# Design review: a minibinder against MobC

The target is molybdopterin-guanine dinucleotide biosynthesis protein MobC from Enterobacterales, possibly a single domain of it.

Target sequence: MAAKQNKDIVVSFRLMRDEFSPFEQQIKESQLSRSAFFRKLALSKGDSINIEVKDTSKLLYLFNKSSNNINQLALKINSAHKKGIISERKYTLLLNALINIESLMKKAVEDAD

Starting design, a 91-residue minibinder: SKDELEERLKLLIKVLAAAIEPGEMSEEEINQIISDFAELFLAIYKKSSGGYDIDKLEKSLKELADEAEDEFVRKLARMMREKFRRLAREQ

The two are predicted to dock like this:
Amino acid sequence: MAAKQNKDIVVSFRLMRDEFSPFEQQIKESQLSRSAFFRKLALSKGDSINIEVKDTSKLLYLFNKSSNNINQLALKINSAHKKGIISERKYTLLLNALINIESLMKKAVEDAD
Amino acid sequence: SKDELEERLKLLIKVLAAAIEPGEMSEEEINQIISDFAELFLAIYKKSSGGYDIDKLEKSLKELADEAEDEFVRKLARMMREKFRRLAREQ
Repeated sequence: MAAKQNKDIVVSFRLMRDEFSPFEQQIKESQLSRSAFFRKLALSKGDSINIEVKDTSKLLYLFNKSSNNINQLALKINSAHKKGIISERKYTLLLNALINIESLMKKAVEDAD
Repeated sequence: SKDELEERLKLLIKVLAAAIEPGEMSEEEINQIISDFAELFLAIYKKSSGGYDIDKLEKSLKELADEAEDEFVRKLARMMREKFRRLAREQ
């Protein structure tokens, strides 16, 4: 592999001891420095690593669309209540249900990250 | 949890049916709202630890779609089920 490039990019990271221990013997047997070992590992698996990319922007986008829909429904429920179409009790129950649904969705999105 | 998410999906359908008076929203607007929620719920299911089971999510709506007393609740449940099936085929 060609070692010379016009610009070097430094990559650094920290591992907990229990994260490093599985590699310790392999590094020793390879007779490579730690950095040389992990560089070789990264380059040999770069195209084949199955990285689960967090789809945070997509989930946030979908959540924001759903939150906007919930807000629109809340406005309709409020309008229906003011027009006398639904009782005060039903109005309160529907609004609480919408808030509960939004809270659950937010928690589920956060947990899925 | 997945079970809690399924329960909230059913509640959402019932709340939508109660909040939308006949004729206040076009079929297109209702379909867009259903589609938006379906996309979010499916995305959450796919990201949940331990995988997901779209068949379970779809079946959770089957009783509502087939047997709910309110015809509009049945309609919205059927719309949601169809959207889940379509999105699952695209994945």

All structures and effects on binding here are a prediction model's estimates, not measurements.

The binder lays its first two helices against a helical, largely hydrophobic surface. On helix 1, Leu11, Leu12 and Val15 gather around target Ile101, while Leu16 and Ala19 meet target Leu73 and Ile77. On helix 2, Phe37 and Leu40 share target Met105, and Asp36 and Glu39 form salt bridges with target Lys65.

Each trial mutates the parent, meaning the best design so far. Residues belong to the binder unless marked as the target's.

## The central patch and its flanks

Trial 1 puts methionine in place of Phe37; predicted binding is preserved. Methionine keeps the ring's contacts with target Ser66, Ile70 and Met105, losing only target Asn69. A flexible hydrophobic chain can apparently stand in for the aromatic ring. The parent keeps phenylalanine.

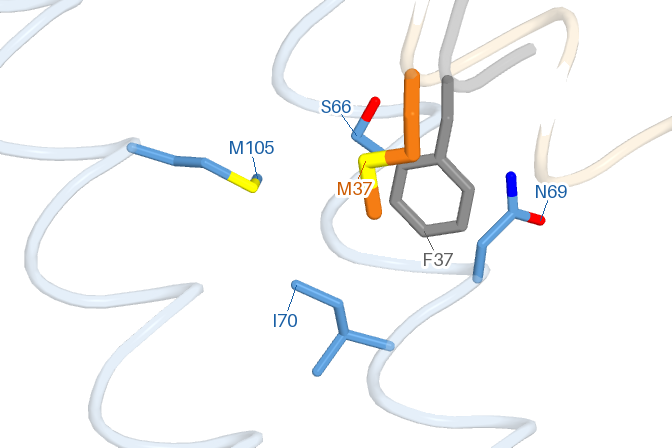
Methionine (orange) in place of Phe37 (gray), with target Ser66, Asn69, Ile70 and Met105 (blue). In every panel, a dashed line is a polar contact in that particular model; a bond that most other predictions lack is treated as absent in the text.

Trial 2 has glycine in place of Glu4, proline in place of Glu21 and glutamine in place of Leu40 on the binder: predicted binding is down against the parent. The pose shifts. Leu40 sat against target Leu62, Phe63 and Met105, whereas the polar glutamine only grazes the surface. Gly4 leaves target Leu104, and Pro21 meets target Lys76 and Ile77. Lost hydrophobic packing is a plausible cause, but glycine and proline can also destabilize helices. None is kept.

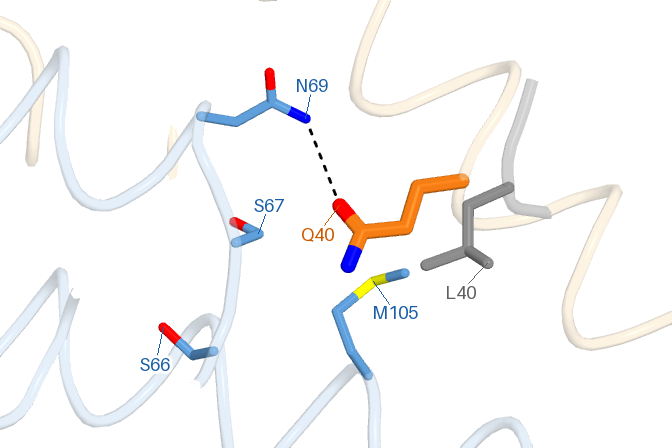
Glutamine in place of Leu40, with the old binder laid onto the new pose, near target Ser66, Asn69 and Met105.

Trial 3 computes glutamine in place of Leu16, leucine in place of Phe37 and histidine in place of Lys47 against the parent; the outcome is strongly negative for binding. No reliable pose emerges, so new contacts cannot be read. Disturbing both Leu16 on target Leu73 and Phe37 on target Ile70 may remove too much packing. The parent stands.

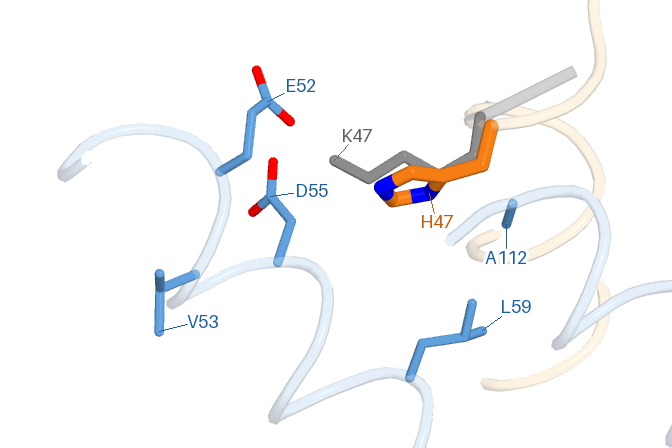
Histidine in place of Lys47, with target Asp55, Leu59 and Ala112.

## The ends of the interface

In trial 4, incorporating glutamine in place of Ala18 is not expected to alter affinity. Either residue rests on target Leu94, suggesting room for a longer polar chain but no reward for it. Alanine stays.

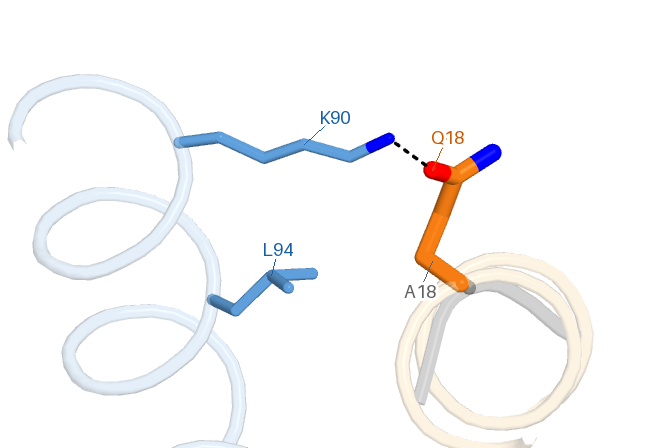
Glutamine in place of Ala18, with target Lys90 and Leu94.

The trial 5 variant, arginine in place of Glu4, is likely to bind about as well as the parent. Contact with target Leu104 fades, and Leu44's position, still isoleucine here, loses target Val109. The sign of the charge at position 4 seems unimportant in this parent, which is retained.

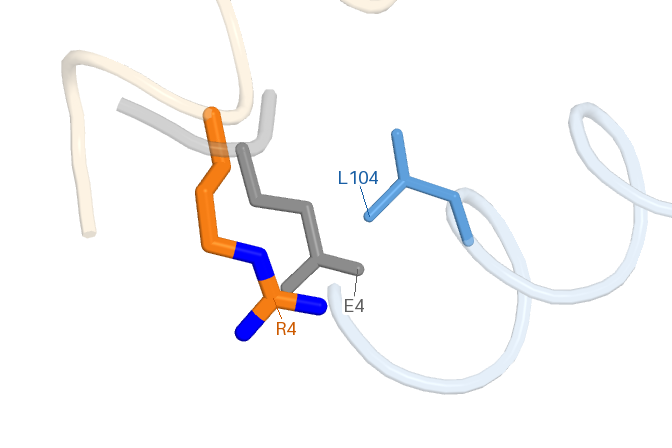
Arginine in place of Glu4, with target Leu104.

Trial 6 puts arginine in place of Lys47; modelled binding is preserved. Arginine keeps target Ala112, reaches target Leu59, and forms a salt bridge with target Asp55 and a hydrogen bond to its backbone. The cost of stripping water from these polar groups may offset the new bonds. Lysine stays.

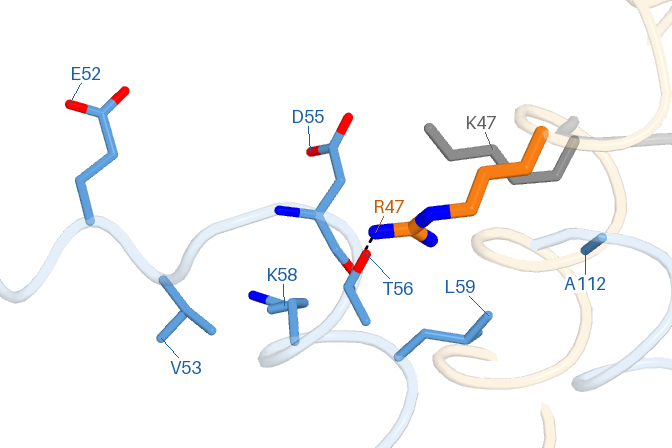
Arginine in place of Lys47, with target Asp55, Leu59 and Ala112.

## Helix 1 and the hydrophobic face

Trial 7 has leucine in place of Ala19 on the binder: predicted binding is up against the parent. Alanine touched only target Ile77; leucine also lies against target Lys76, probably filling space the methyl group left open. Farther along the helix, Leu5 gains target Leu104, and Arg8 gains target Asn100 and Ile101. Leu19 is carried forward.

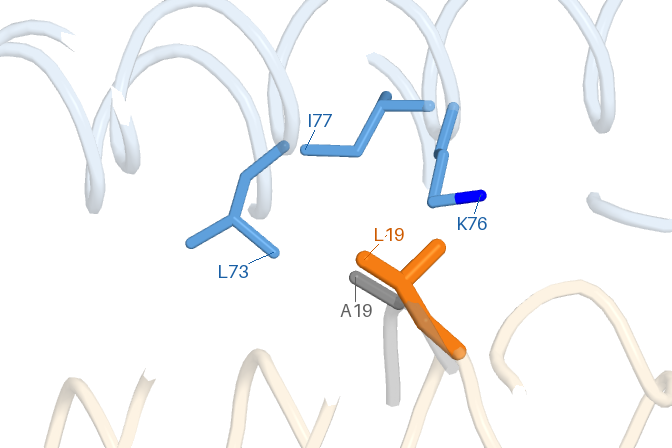
Leucine in place of Ala19, with target Leu73, Lys76 and Ile77.

Trial 8 computes aspartate in place of Leu5, threonine in place of Arg8 and tyrosine in place of Phe37; the outcome is strongly negative for binding relative to the parent. The binder cannot be placed with confidence. Previously, Leu5 and Arg8 covered target Leu104, and Phe37 met target Ile70 and Met105. A charge or hydroxyl could be costly beside these nonpolar residues, but the effects cannot be separated. All are dropped.

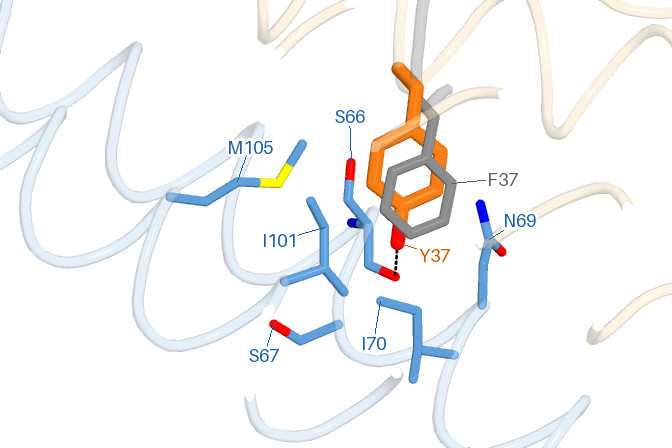
Tyrosine in place of Phe37, with target Ser66, Ile70, Ile101 and Met105.

In trial 9, incorporating alanine in place of Pro22 is predicted to boost affinity. Proline leaned on target Ile85, while alanine only brushes target Ala80, Ile85 and Ile86. Neighboring Glu21, however, gains a salt bridge with target Lys90. Releasing proline's backbone constraint may let the helix end settle better. Ala22 joins the parent.

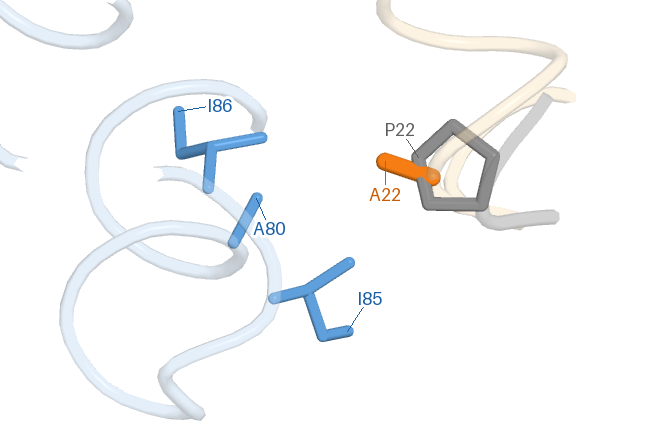
Alanine in place of Pro22, with target Ala80, Ile85 and Ile86.

## The charged rim

The trial 10 variant, glutamine in place of Glu39, is likely to bind about as well as the parent. The amide stays against target Leu62 but gives up the salt bridge with target Lys65, which suggests that this pairing contributes little. Glutamate stays.

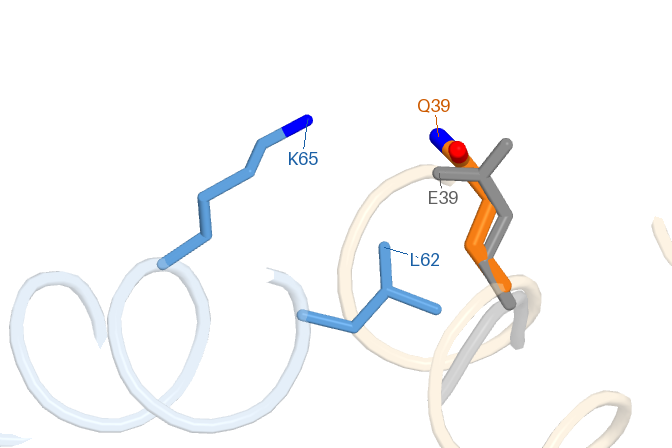
Glutamine in place of Glu39, with target Leu62 and Lys65.

Trial 11 puts glutamine in place of Glu24; predicted binding is preserved. This loop residue keeps its backbone hydrogen bond to target Lys76 and its contact with target Ala80. Its salt bridge with target Lys83 disappears, as does that of Glu21 with target Lys90, so neither appears essential. The parent is unchanged.

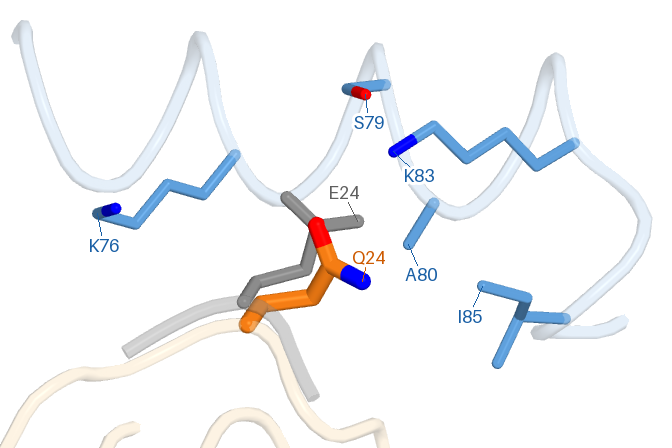
Glutamine in place of Glu24, with target Lys76, Ala80 and Lys83.

Trial 12 has glutamate in place of Asp3, alanine in place of Lys47 and alanine in place of Leu76 on the binder: modelled binding is down against the parent. Lys47 lay against target Asp55 and Ala112, and alanine scarcely reaches the latter. Binder positions 3 and 76 make no lasting target contact before or after, though shortening Leu76 in helix 4 could weaken the binder's own fold. The set is discarded.

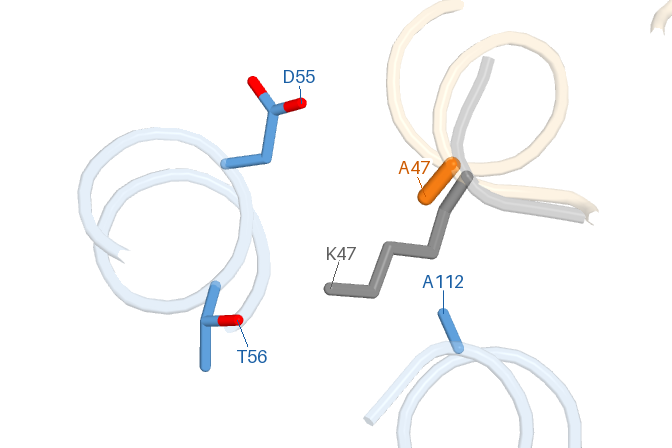
Alanine in place of Lys47, with target Asp55, Thr56 and Ala112.

## The paired helices and their connecting loop

Trial 13 computes phenylalanine in place of Leu16 against the parent; the outcome is negative for binding. Both side chains meet target Leu73, but elsewhere Arg8 loses its packing against target Asn100 and Leu11 leaves target Ile101. The bulkier ring may nudge helix 1 out of position. Leucine stays.

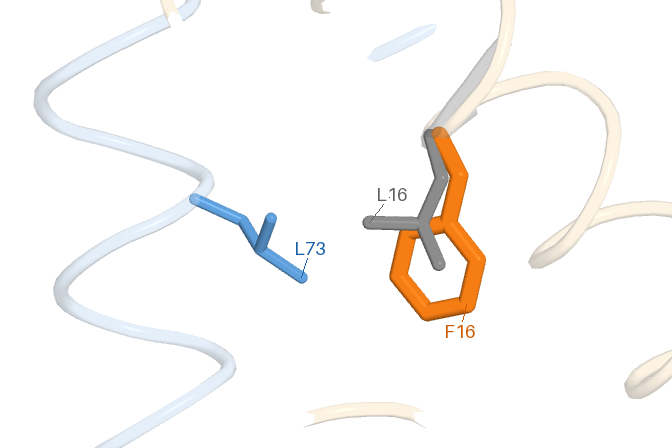
Phenylalanine in place of Leu16, with target Leu73.

In trial 14, incorporating isoleucine in place of Arg8, glutamine in place of Glu29 and leucine in place of Ile44 is expected to boost affinity. Ile8 keeps target Leu104 and exchanges target Asn100 and Ile101 for Met105. Gln29 holds target Lys76 by a hydrogen bond instead of a salt bridge. Leu44 keeps target Ala108 and adds target Leu59 and Val109. A better hydrophobic fit is plausible, although no single mutation can be credited. All three are carried forward.

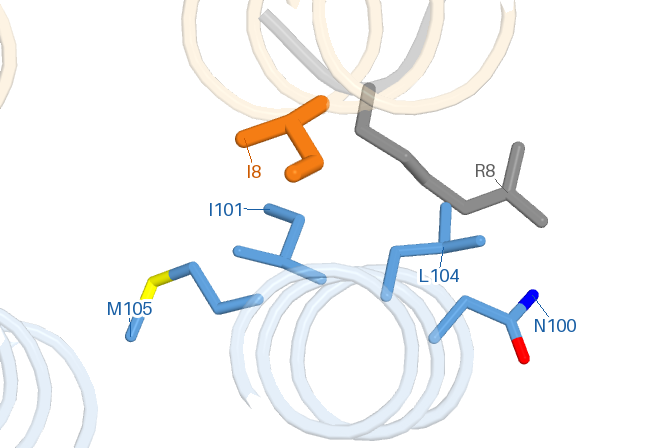
Isoleucine in place of Arg8, with target Asn100, Ile101, Leu104 and Met105.

The trial 15 variant, asparagine in place of Leu11, is likely to bind about as well as the parent. Asparagine retains target Ile101 and adds target Ala97, while Glu7 gains a hydrogen bond to target Asn100. The position may be exposed enough to tolerate an amide. The parent keeps leucine.

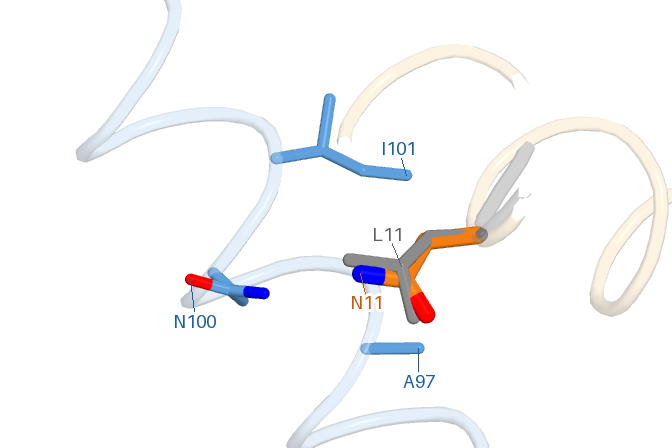
Asparagine in place of Leu11, with target Ala97, Asn100 and Ile101.

Trial 16 puts glutamine in place of Glu24 in the current parent; computed binding is preserved. The salt bridge with target Lys83 and a hydrogen bond to target Ser79 go, while the backbone bond to target Lys76 persists. The charge again looks dispensable, and the parent stands.

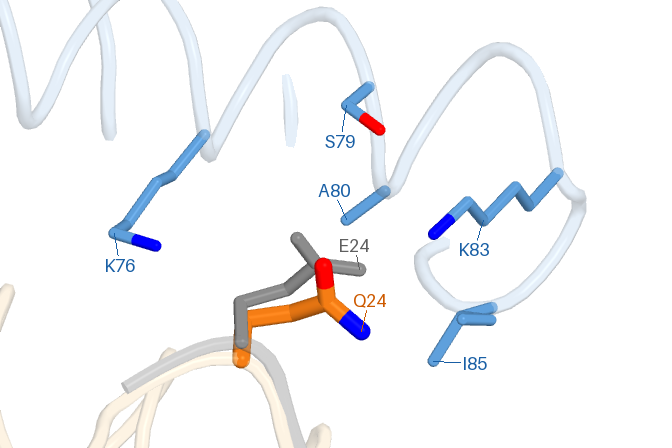
Glutamine in place of Glu24, with target Lys76, Ser79, Ala80 and Lys83.

Trial 17 has aspartate in place of Glu4, alanine in place of Val15 and valine in place of Glu39 on the binder: predicted binding is sharply down against the parent. Position 4 loses its salt bridge with target Lys107, Ala15 no longer reaches target Leu98, and position 39 trades its bridge with target Lys65 for contact with target Leu62. Earlier single mutations at positions 4 and 39 were tolerated, which casts suspicion on Ala15, but they involved other residues and other parents. None is kept.

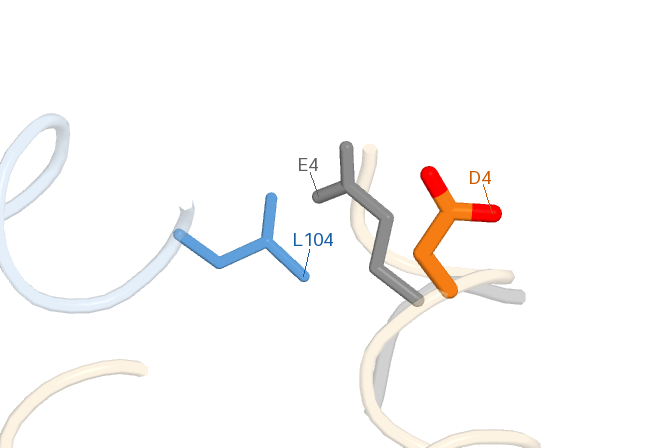
Aspartate in place of Glu4, with the old binder laid onto the new pose, near target Leu104.

## The whole interface

The best design comes from trial 14 and differs from the start by Ile8, Leu19, Ala22, Gln29 and Leu44. It is predicted to bind far better than the starting design, with a confidently modelled interface.

Final sequence: SKDELEEILKLLIKVLAALIEAGEMSEEQINQIISDFAELFLALYKKSSGGYDIDKLEKSLKELADEAEDEFVRKLARMMREKFRRLAREQ

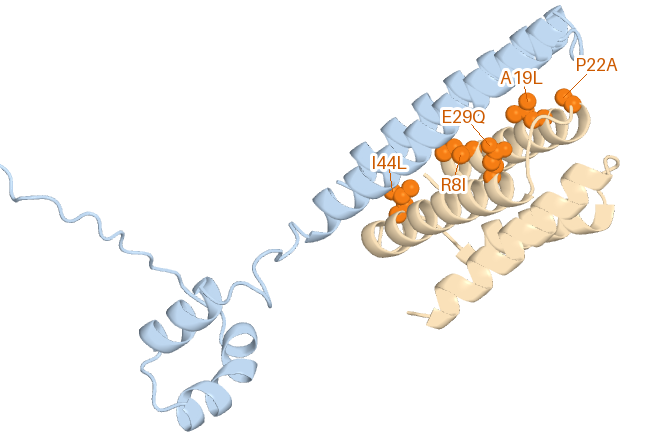
The final complex, with the target pale blue, the binder pale orange and side chains that differ from the start as orange spheres.

The predictions favor a continuous hydrophobic face across both helices. On helix 1, that means Ile8 against target Leu104 and Met105, Val15 against target Leu98, and leucines at 16 and 19 over target Leu73, with Leu19 extending to target Lys76 and Ile77. Alanine is preferred to proline at 22. On helix 2, it means phenylalanine or methionine at 37 against target Ile70 and Met105, Leu40 against target Leu62 and Phe63, and Leu44 against target Leu59, Ala108 and Val109. The evidence for positions 8, 15, 40 and 44 comes only from combined mutations.

The rim is more permissive. Positions 11, 18, 24 and 39 accept amides, position 47 takes lysine or arginine, and single mutations that add or remove salt bridges leave predicted binding about level. Asp36 pairs with target Lys65 and Asn69 but is untested. The predictions disfavor phenylalanine at 16 and, less certainly, shrinking the central hydrophobic side chains or making them polar.